# Side-chain swaps in a minibinder against a STAS/SEC14 domain-containing protein

The target was a STAS/SEC14 domain-containing protein from Rhodospirillales.

Target sequence: MGISWKIHKAENLVSFSVFGQSSLLETVDALRDLATAPDFRSGMRRLYVCDDDLTAAPGLDSTQGAFVDVLGFQIAKMFDHPATAALVYRRDNTVAADRFANTARVCDEIYARDGKGPMDRKVFEDIEDAVAWLNLPPGFRPL

Starting minibinder sequence: DDDDDEKKKRENQEKLMKEIAYAIDDARAAWDSEDIDDVLRKLKGALIKIFKKFGLFTDDLDDIIDFFKDIFKKAKK

Predicted complex (target, then binder):
Amino acid sequence: MGISWKIHKAENLVSFSVFGQSSLLETVDALRDLATAPDFRSGMRRLYVCDDDLTAAPGLDSTQGAFVDVLGFQIAKMFDHPATAALVYRRDNTVAADRFANTARVCDEIYARDGKGPMDRKVFEDIEDAVAWLNLPPGFRPL
Amino acid sequence: DDDDDEKKKRENQEKLMKEIAYAIDDARAAWDSEDIDDVLRKLKGALIKIFKKFGLFTDDLDDIIDFFKDIFKKAKK
């Protein structure tokens, strides 16, 4: 699983493109670059947009993907909790749905170890619905 | 049964994520009170054990430890 990101400073938002073709080290480097970026701030909202071929990608196996997810949770816990996250994936991407459900359970448990509440998450099939939920103007281009 | 295989895979992934997260938490907690090189060495040893237990093999572990060094230095909490 690969990740690229864009910081929207004025909107207090980080958008993520989640795709399948990436190495573990490339993904770790992308997360390091985000966490150390000058414009990255505590409390930024997050928008994840998953590619349709996320789970078919040969770049990371499911075990490596789980490791990457934990890195993302730990960064969020250190820098931007409480966090609001919109997740966008197509309705027929059941593997993405199962993965996000599994990671949500673990993420909330990890947050609770620091006395932090669960992430405020919502799932959408359409990126424009996520944009609206985040109170962003119609036609905002997060990626 | 395919359902049993998927359930076991999901449980294995959740266990892996928790073990990694707890190892990271332990390193964070020790960062300010222990020698930094000892903290990173302990984290590396824990990750090696976890990776072997869950079948995750990578030559990139030193780069991953450098990632944690950078992140812990930048974090305020």
């Amino acid at each position: 699983m690969g990740i690229s990101w864009k910081i929207h400073k004025a909107e207090n938002l980080v958008s993520f493109s989640v795709f399948g073709q990436s190495s573990l080290l490339e993904t770790v480097d992308a997360l390091r670059d985000l966490a150390t970026a000058p414009d990255f701030r505590s409390g930024m909202r997050r928008l994840y947009v998953c590619d349709d071929d996320l789970t078919a990608a040969p770049g990371l196996d499911s075990t490596q993907g789980a490791f990457v997810d934990v890195l993302g949770f730990q960064i969020a816990k250190m820098f931007d909790h409480p966090a609001t996250a919109a997740l966008v994936y197509r309705r027929d991407n059941t593997v993405a749905a199962d993965r996000f459900a599994n990671t949500a359970r673990v993420c909330d448990e990890i947050y609770a170890r620091d006395g932090k509440g669960p992430m405020d998450r919502k799932v959408f099939e359409d990126i424009e619905d996520a944009v609206a939920w985040l109170n962003l103007p119609p036609g905002f281009r997060p990626l | 049964d395919d359902d049993d295989d998927e359930k076991k895979k999901r449980e294995n992934q959740e266990k892996l994520m928790k073990e990694i997260a707890y190892a990271i938490d332990d390193a964070r907690a020790a960062w300010d009170s222990e020698d930094i090189d000892d903290v990173l060495r302990k984290l590396k040893g824990a990750l090696i054990k976890i990776f072997k237990k869950f079948g995750l093999f990578t030559d990139d572990l030193d780069d991953i430890i450098d990632f944690f060094k950078d992140i812990f230095k930048k974090a305020k909490k």

All structures and effects described here were predicted rather than measured, and real binding may differ.

## Contacts from the first and third helices

The first design combined Leu16Phe and Lys74Arg in the binder and was expected to raise affinity greatly. In helix 1, Leu16 had touched only target Thr63, whereas the larger phenylalanine also reached target Ala66 and Phe67. In helix 3, Lys74 had rested against target Thr36 and Phe79. Arginine, with its several hydrogen-bond donors, kept the Phe79 contact and bonded to the target backbone at Ala35, Thr36, Ala37 and Phe40. Either swap could have supplied the gain, and both entered the working design.

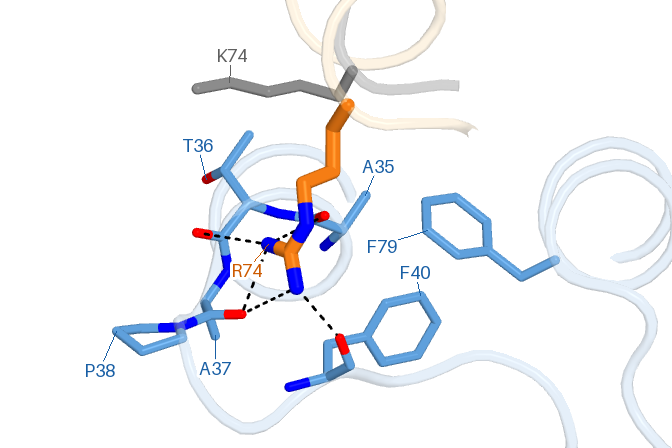
Lys74Arg, with the old side chain in gray, the new one in orange, and target Ala35, Thr36, Ala37, Pro38, Phe40 and Phe79 in blue. Throughout, dashed lines are the polar contacts of just the one model drawn; the text goes by what most predictions agree on, which may be fewer bonds.

In our computational screen, Lys18Val in helix 1 was predicted to leave binding essentially unchanged. Valine still touched target Glu109 but could not form the lysine's salt bridge with it, while binder Asp26 gained one with target Arg113. The original ion pair was perhaps dispensable or compensated. The swap was not kept.

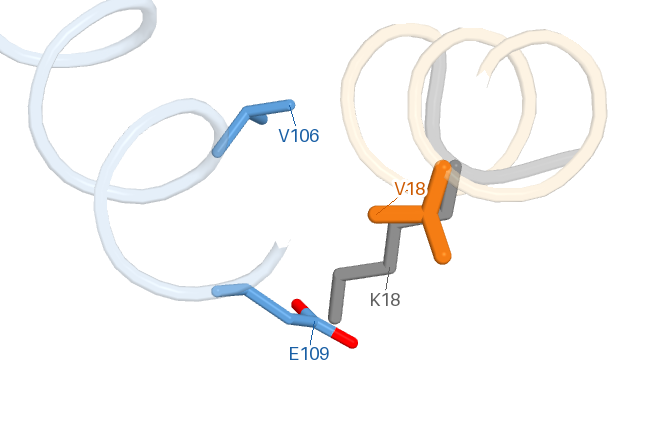
Lys18Val beside target Val106 and Glu109.

The Ala21Asn variant was predicted to bind far worse and was discarded. Binder Ala21, in helix 1, had lain against target Ile110 and made a backbone hydrogen bond to target Gln74. The variant could not be placed reliably on the target, so its contacts were unknown, but asparagine may have been too bulky for this site.

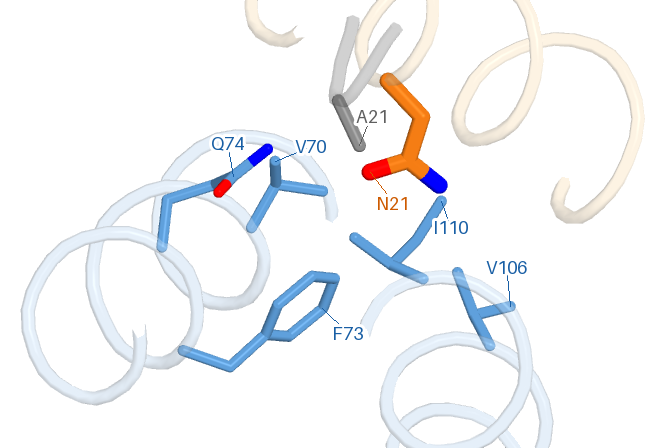
Ala21Asn laid onto the earlier design's pose, among target Val70, Phe73, Gln74, Val106 and Ile110.

## The surface around target Thr63 and Phe67

If Phe51Asp and Ala75Ser were made together, the model indicated, binding would be severely compromised. Binder Phe51 in helix 2 had contacted target Phe67, and binder Ala75 in helix 3 had contacted target Phe79. No dependable pose emerged. Both swaps put polar groups where nonpolar ones had met aromatic rings, a plausible cost that could not be assigned to either alone. Neither was retained.

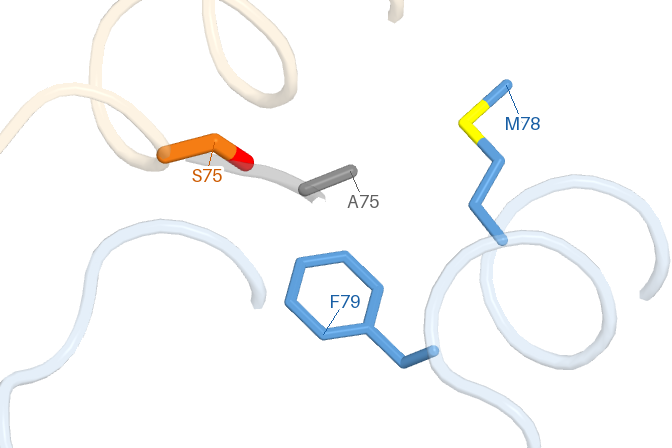
Ala75Ser laid onto the earlier design's pose, near target Met78 and Phe79.

According to the prediction, the design carrying Met17Leu and Phe54Leu bound far worse than the working design. In helix 1, Leu17 met the same target residues as the methionine: Ala66, Val70 and Val106. In helix 2, Leu54 settled against target Thr63, which the phenylalanine had only grazed. Nearby, binder Phe16 lost its contact with that threonine, and binder Gln13 left target Ser62 and Ala66 to hydrogen-bond with it. These modest shifts did not clearly explain so large a loss, and the pair was dropped.

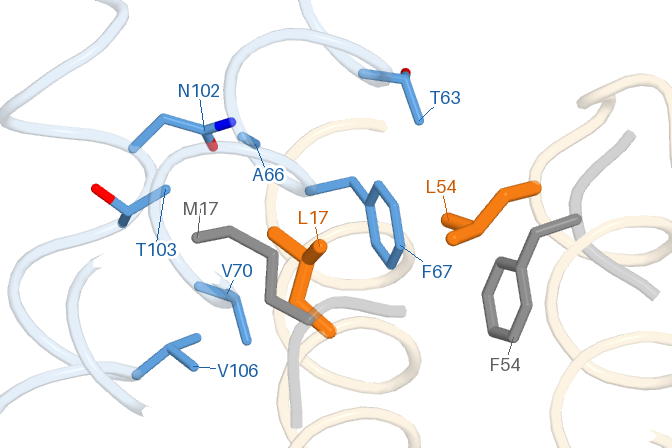
Met17Leu and Phe54Leu, with target residues including Thr63, Ala66, Phe67, Val70 and Val106.

## The face of the first helix

Our model suggested that Glu14Gln with Lys18Leu did not appreciably affect recognition of the target. Binder Glu14 had formed a salt bridge with target Arg105. Glutamine hydrogen-bonded instead to that arginine and to the backbone of target Asn102. Binder Leu18 gave up the salt bridge to target Glu109 but lay against both it and target Val106. Neutral contacts apparently could stand in for these two ion pairs, and the working design stayed as it was.

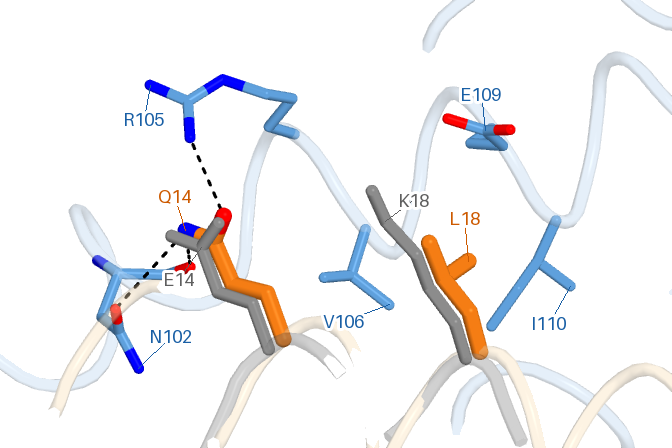
Glu14Gln and Lys18Leu facing target Asn102, Arg105, Val106, Glu109 and Ile110.

Ala21Ser in the binder was expected to leave affinity about intact. Serine kept the contact with target Ile110, although the backbone hydrogen bond to target Gln74 disappeared, as did the salt bridge from binder Asp25 to target Arg113. Set beside the asparagine result, this suggested that size mattered more than polarity at position 21. Alanine was retained.

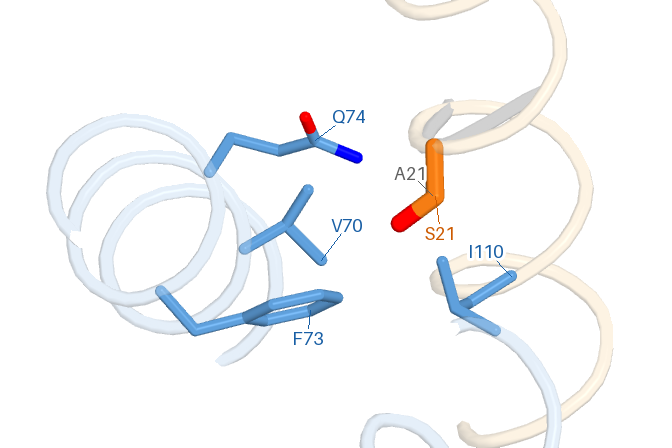
Ala21Ser among target Val70, Phe73, Gln74 and Ile110.

The variant with Gln13Asp and Ile64Thr probably bound far worse, judging by the prediction, and was set aside. Binder Gln13 had hydrogen-bonded to the backbone of target Ser62 and touched target Ala66, while Ile64 in binder helix 3 had leaned on target Phe67. The new complex was too uncertain to interpret. Aspartate is shorter than glutamine and lacks its donor group, and threonine offers less nonpolar surface than isoleucine, so either could have been responsible.

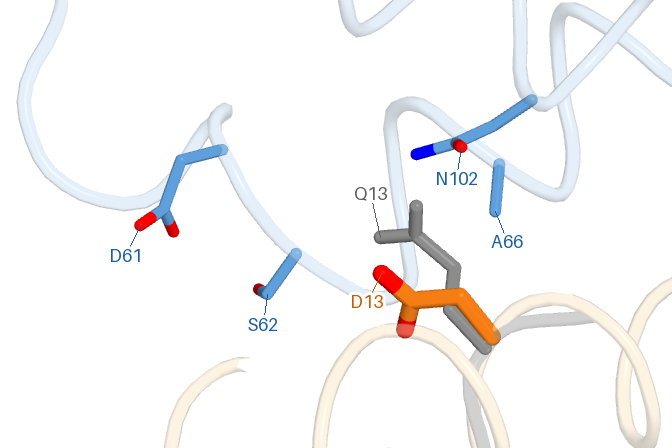
Gln13Asp laid onto the earlier design's pose, near target Asp61, Ser62, Ala66 and Asn102.

## The third helix and its flanking loops

Were Ala21Asp and Phe67Pro made in the binder, predicted binding would be badly compromised. Binder Phe67 had nestled among target Val28, Leu31, Arg32, Leu71 and Ile75, and binder Ala21 against target Ile110. The variant had no trustworthy pose and was not pursued. Proline may have distorted helix 3, or aspartate may have forced a larger, charged group into the close fit at position 21.

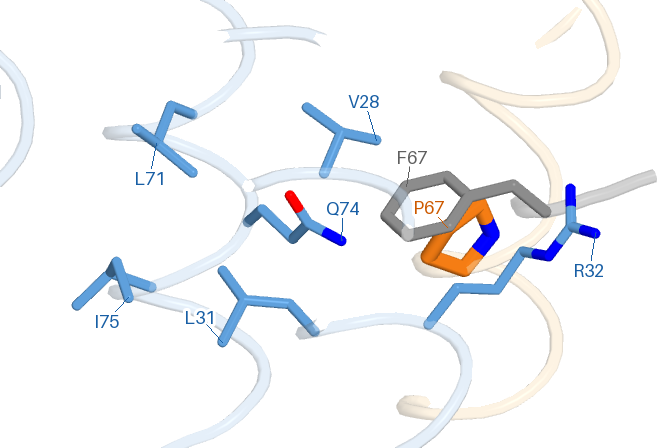
Binder Phe67Pro with target Val28, Leu31, Arg32, Leu71, Gln74 and Ile75.

According to the prediction, the binder's Phe67Ala variant bound much as the working design did. Of the ring's former partners, alanine retained only target Arg32. Binder Ile64 moved from target Phe67 to target Leu24, binder Phe68 picked up target Phe67, and binder Ile71 reached target Arg32. This repacking may have compensated for the missing ring, whose extensive contacts had made it look essential. The swap was not adopted.

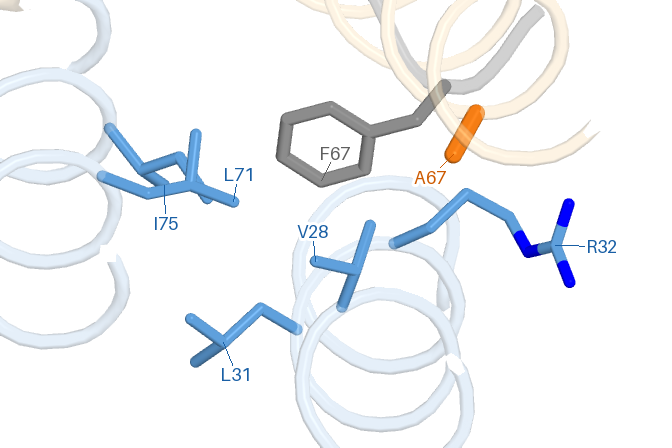
Binder Phe67Ala with target Val28, Leu31, Arg32, Leu71 and Ile75.

Our model suggested that Lys77Gln had little effect on recognition. Neither side chain at the binder's C-terminus made lasting contact with the target, which fitted the outcome, although binder Arg74 lost its hydrogen bond to the backbone of target Thr36. Lysine stayed.

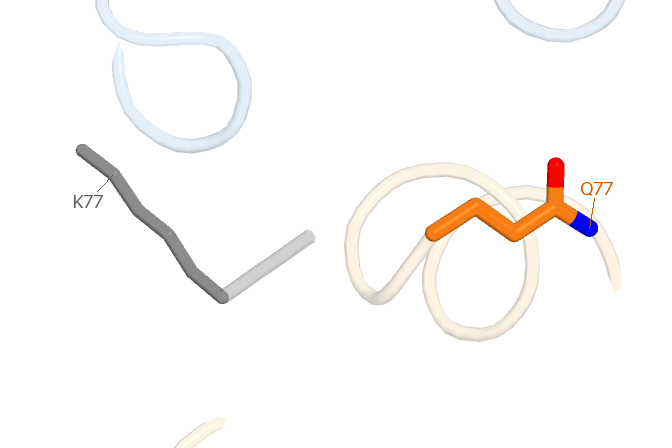
Lys77Gln, with the old binder laid onto the new pose and no target residue close enough to be drawn.

Phe68Val in the binder was expected to lower affinity. The phenylalanine had extended from helix 3 to target Leu71, whereas valine held no persistent contact, presumably because it was too short. New contacts from binder Arg74 to the backbone of target Pro38 and from binder Ala75 to target Met78 apparently did not make up the difference, and the swap was rejected.

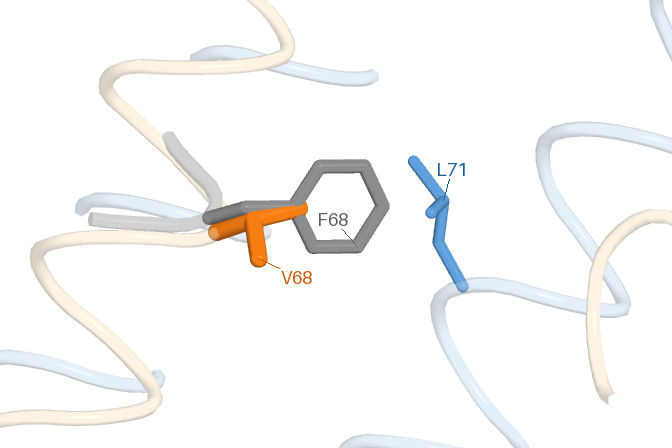
Phe68Val beside target Leu71.

In our computational screen, Asp60Glu was predicted to leave binding much the same. Both acidic side chains, early in helix 3, lay against target Leu25, and the extra methylene found no new partner. Aspartate was kept.

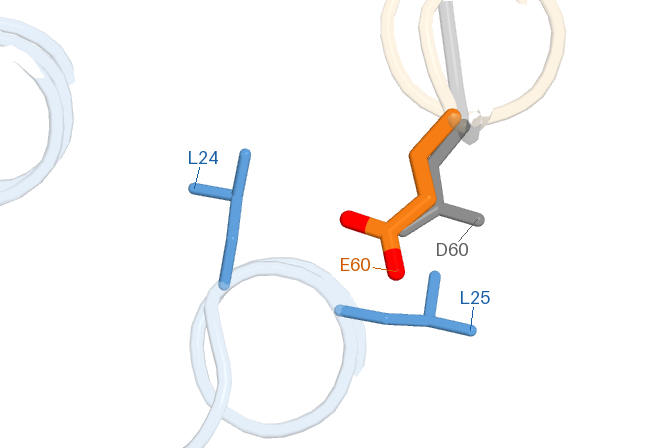
Asp60Glu near target Leu24 and Leu25.

The Leu56Met variant was predicted to bind better. From the loop before helix 3, leucine had reached only target Thr63, while methionine also touched target Gln64 and Phe67. Its longer, unbranched chain probably followed this surface more closely. Although binder Arg74 lost its hydrogen bond to the backbone of target Thr36, Met56 joined Phe16 and Arg74 in the working design.

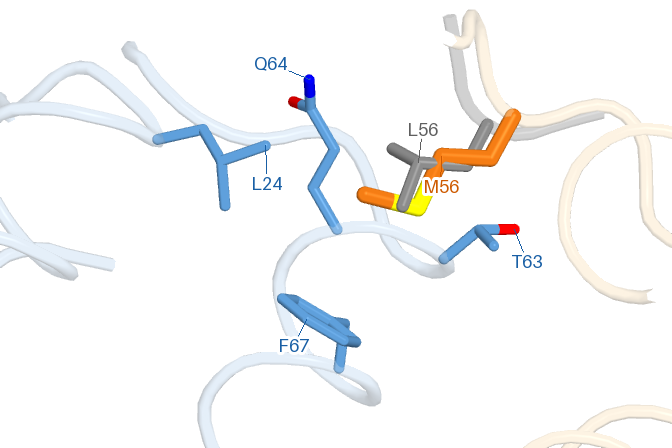
Leu56Met with target Leu24, Thr63, Gln64 and Phe67.

## The first helix opposite target Val106 and Ile110

If Ala21Asn were made in this updated working design, modelled binding would be severely compromised. Binder Ala21 now touched target Phe73 as well as Ile110 and kept its backbone hydrogen bond to target Gln74. Asparagine again yielded no reliable placement, consistent with a shortage of room, and was discarded.

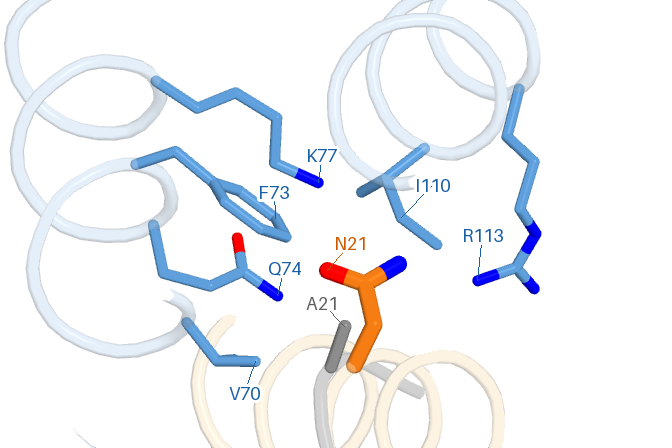
Ala21Asn laid onto the earlier design's pose, among target Val70, Phe73, Gln74, Lys77, Ile110 and Arg113.

According to the prediction, the design pairing Ala21Asn with Asp63Glu bound far worse than the working design. Binder Asp63 in helix 3 had touched target Leu25 and made a backbone hydrogen bond to target Arg32, but the variant's contacts could not be established. Asparagine alone had been enough for a large predicted loss, so the effect of glutamate remained unknown. Neither swap was kept.

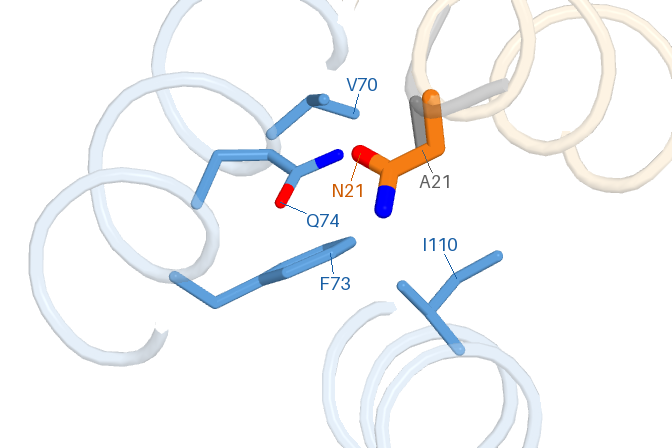
Ala21Asn laid onto the earlier design's pose, beside target Val70, Phe73, Gln74 and Ile110.

Our model suggested that Glu14Gln alone scarcely affected recognition. Glutamine stayed against target Val106 and exchanged the salt bridge with target Arg105 for a hydrogen bond to target Asn102. Binder Arg10 also no longer sat near the like charge of target Arg105, which may have helped offset the lost ion pair. The swap was not carried forward.

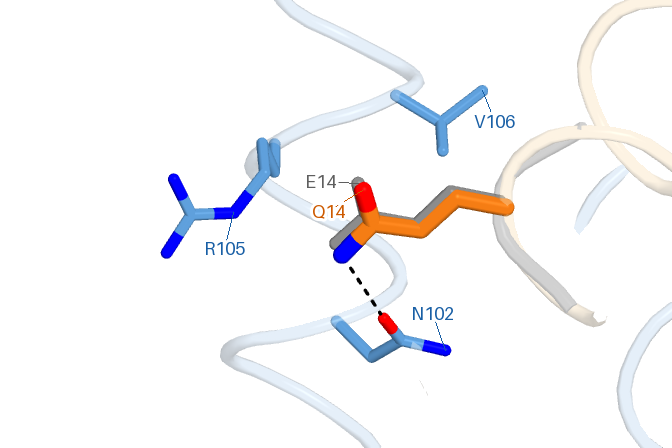
Glu14Gln with target Asn102, Arg105 and Val106.

## The interface as a whole

The best design carried Leu16Phe, Leu56Met and Lys74Arg. Its interface was modelled with confidence, and it was predicted to bind far better than the starting minibinder.

Final sequence: DDDDDEKKKRENQEKFMKEIAYAIDDARAAWDSEDIDDVLRKLKGALIKIFKKFGMFTDDLDDIIDFFKDIFKRAKK

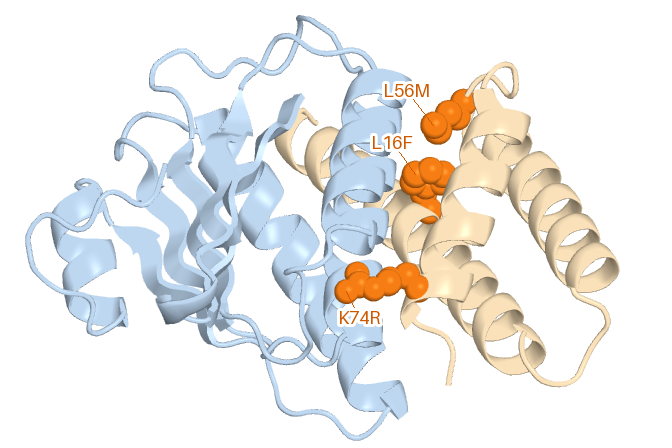
The whole final complex, with the target in pale blue, the binder in pale orange and the side chains changed by Leu16Phe, Leu56Met and Lys74Arg as orange spheres.

The predictions favored broad nonpolar coverage of the target helix bearing Thr63, Ala66, Phe67, Val70 and Leu71, supplied by binder Phe16, Met17, Ile20, Phe51, Met56, Ile64 and Phe68. Single swaps supported a long, flexible side chain at binder position 56 and a large hydrophobic one at 68. An aromatic ring at 16 and an arginine at 74, the latter bonding to the backbone of a target loop, were favored as a pair. Binder position 21 called for a small residue, alanine or serine, whereas the salt bridges from positions 14 and 18 and the ring at 67 were replaceable.

The clearest swaps to avoid, by these predictions, were asparagine at binder position 21 and valine at 68. Polar replacements for nonpolar contacts, aspartate at 13 or 21, proline within helix 3, and leucines at 17 and 54 also warranted caution, although each was disfavored only in combination with another swap.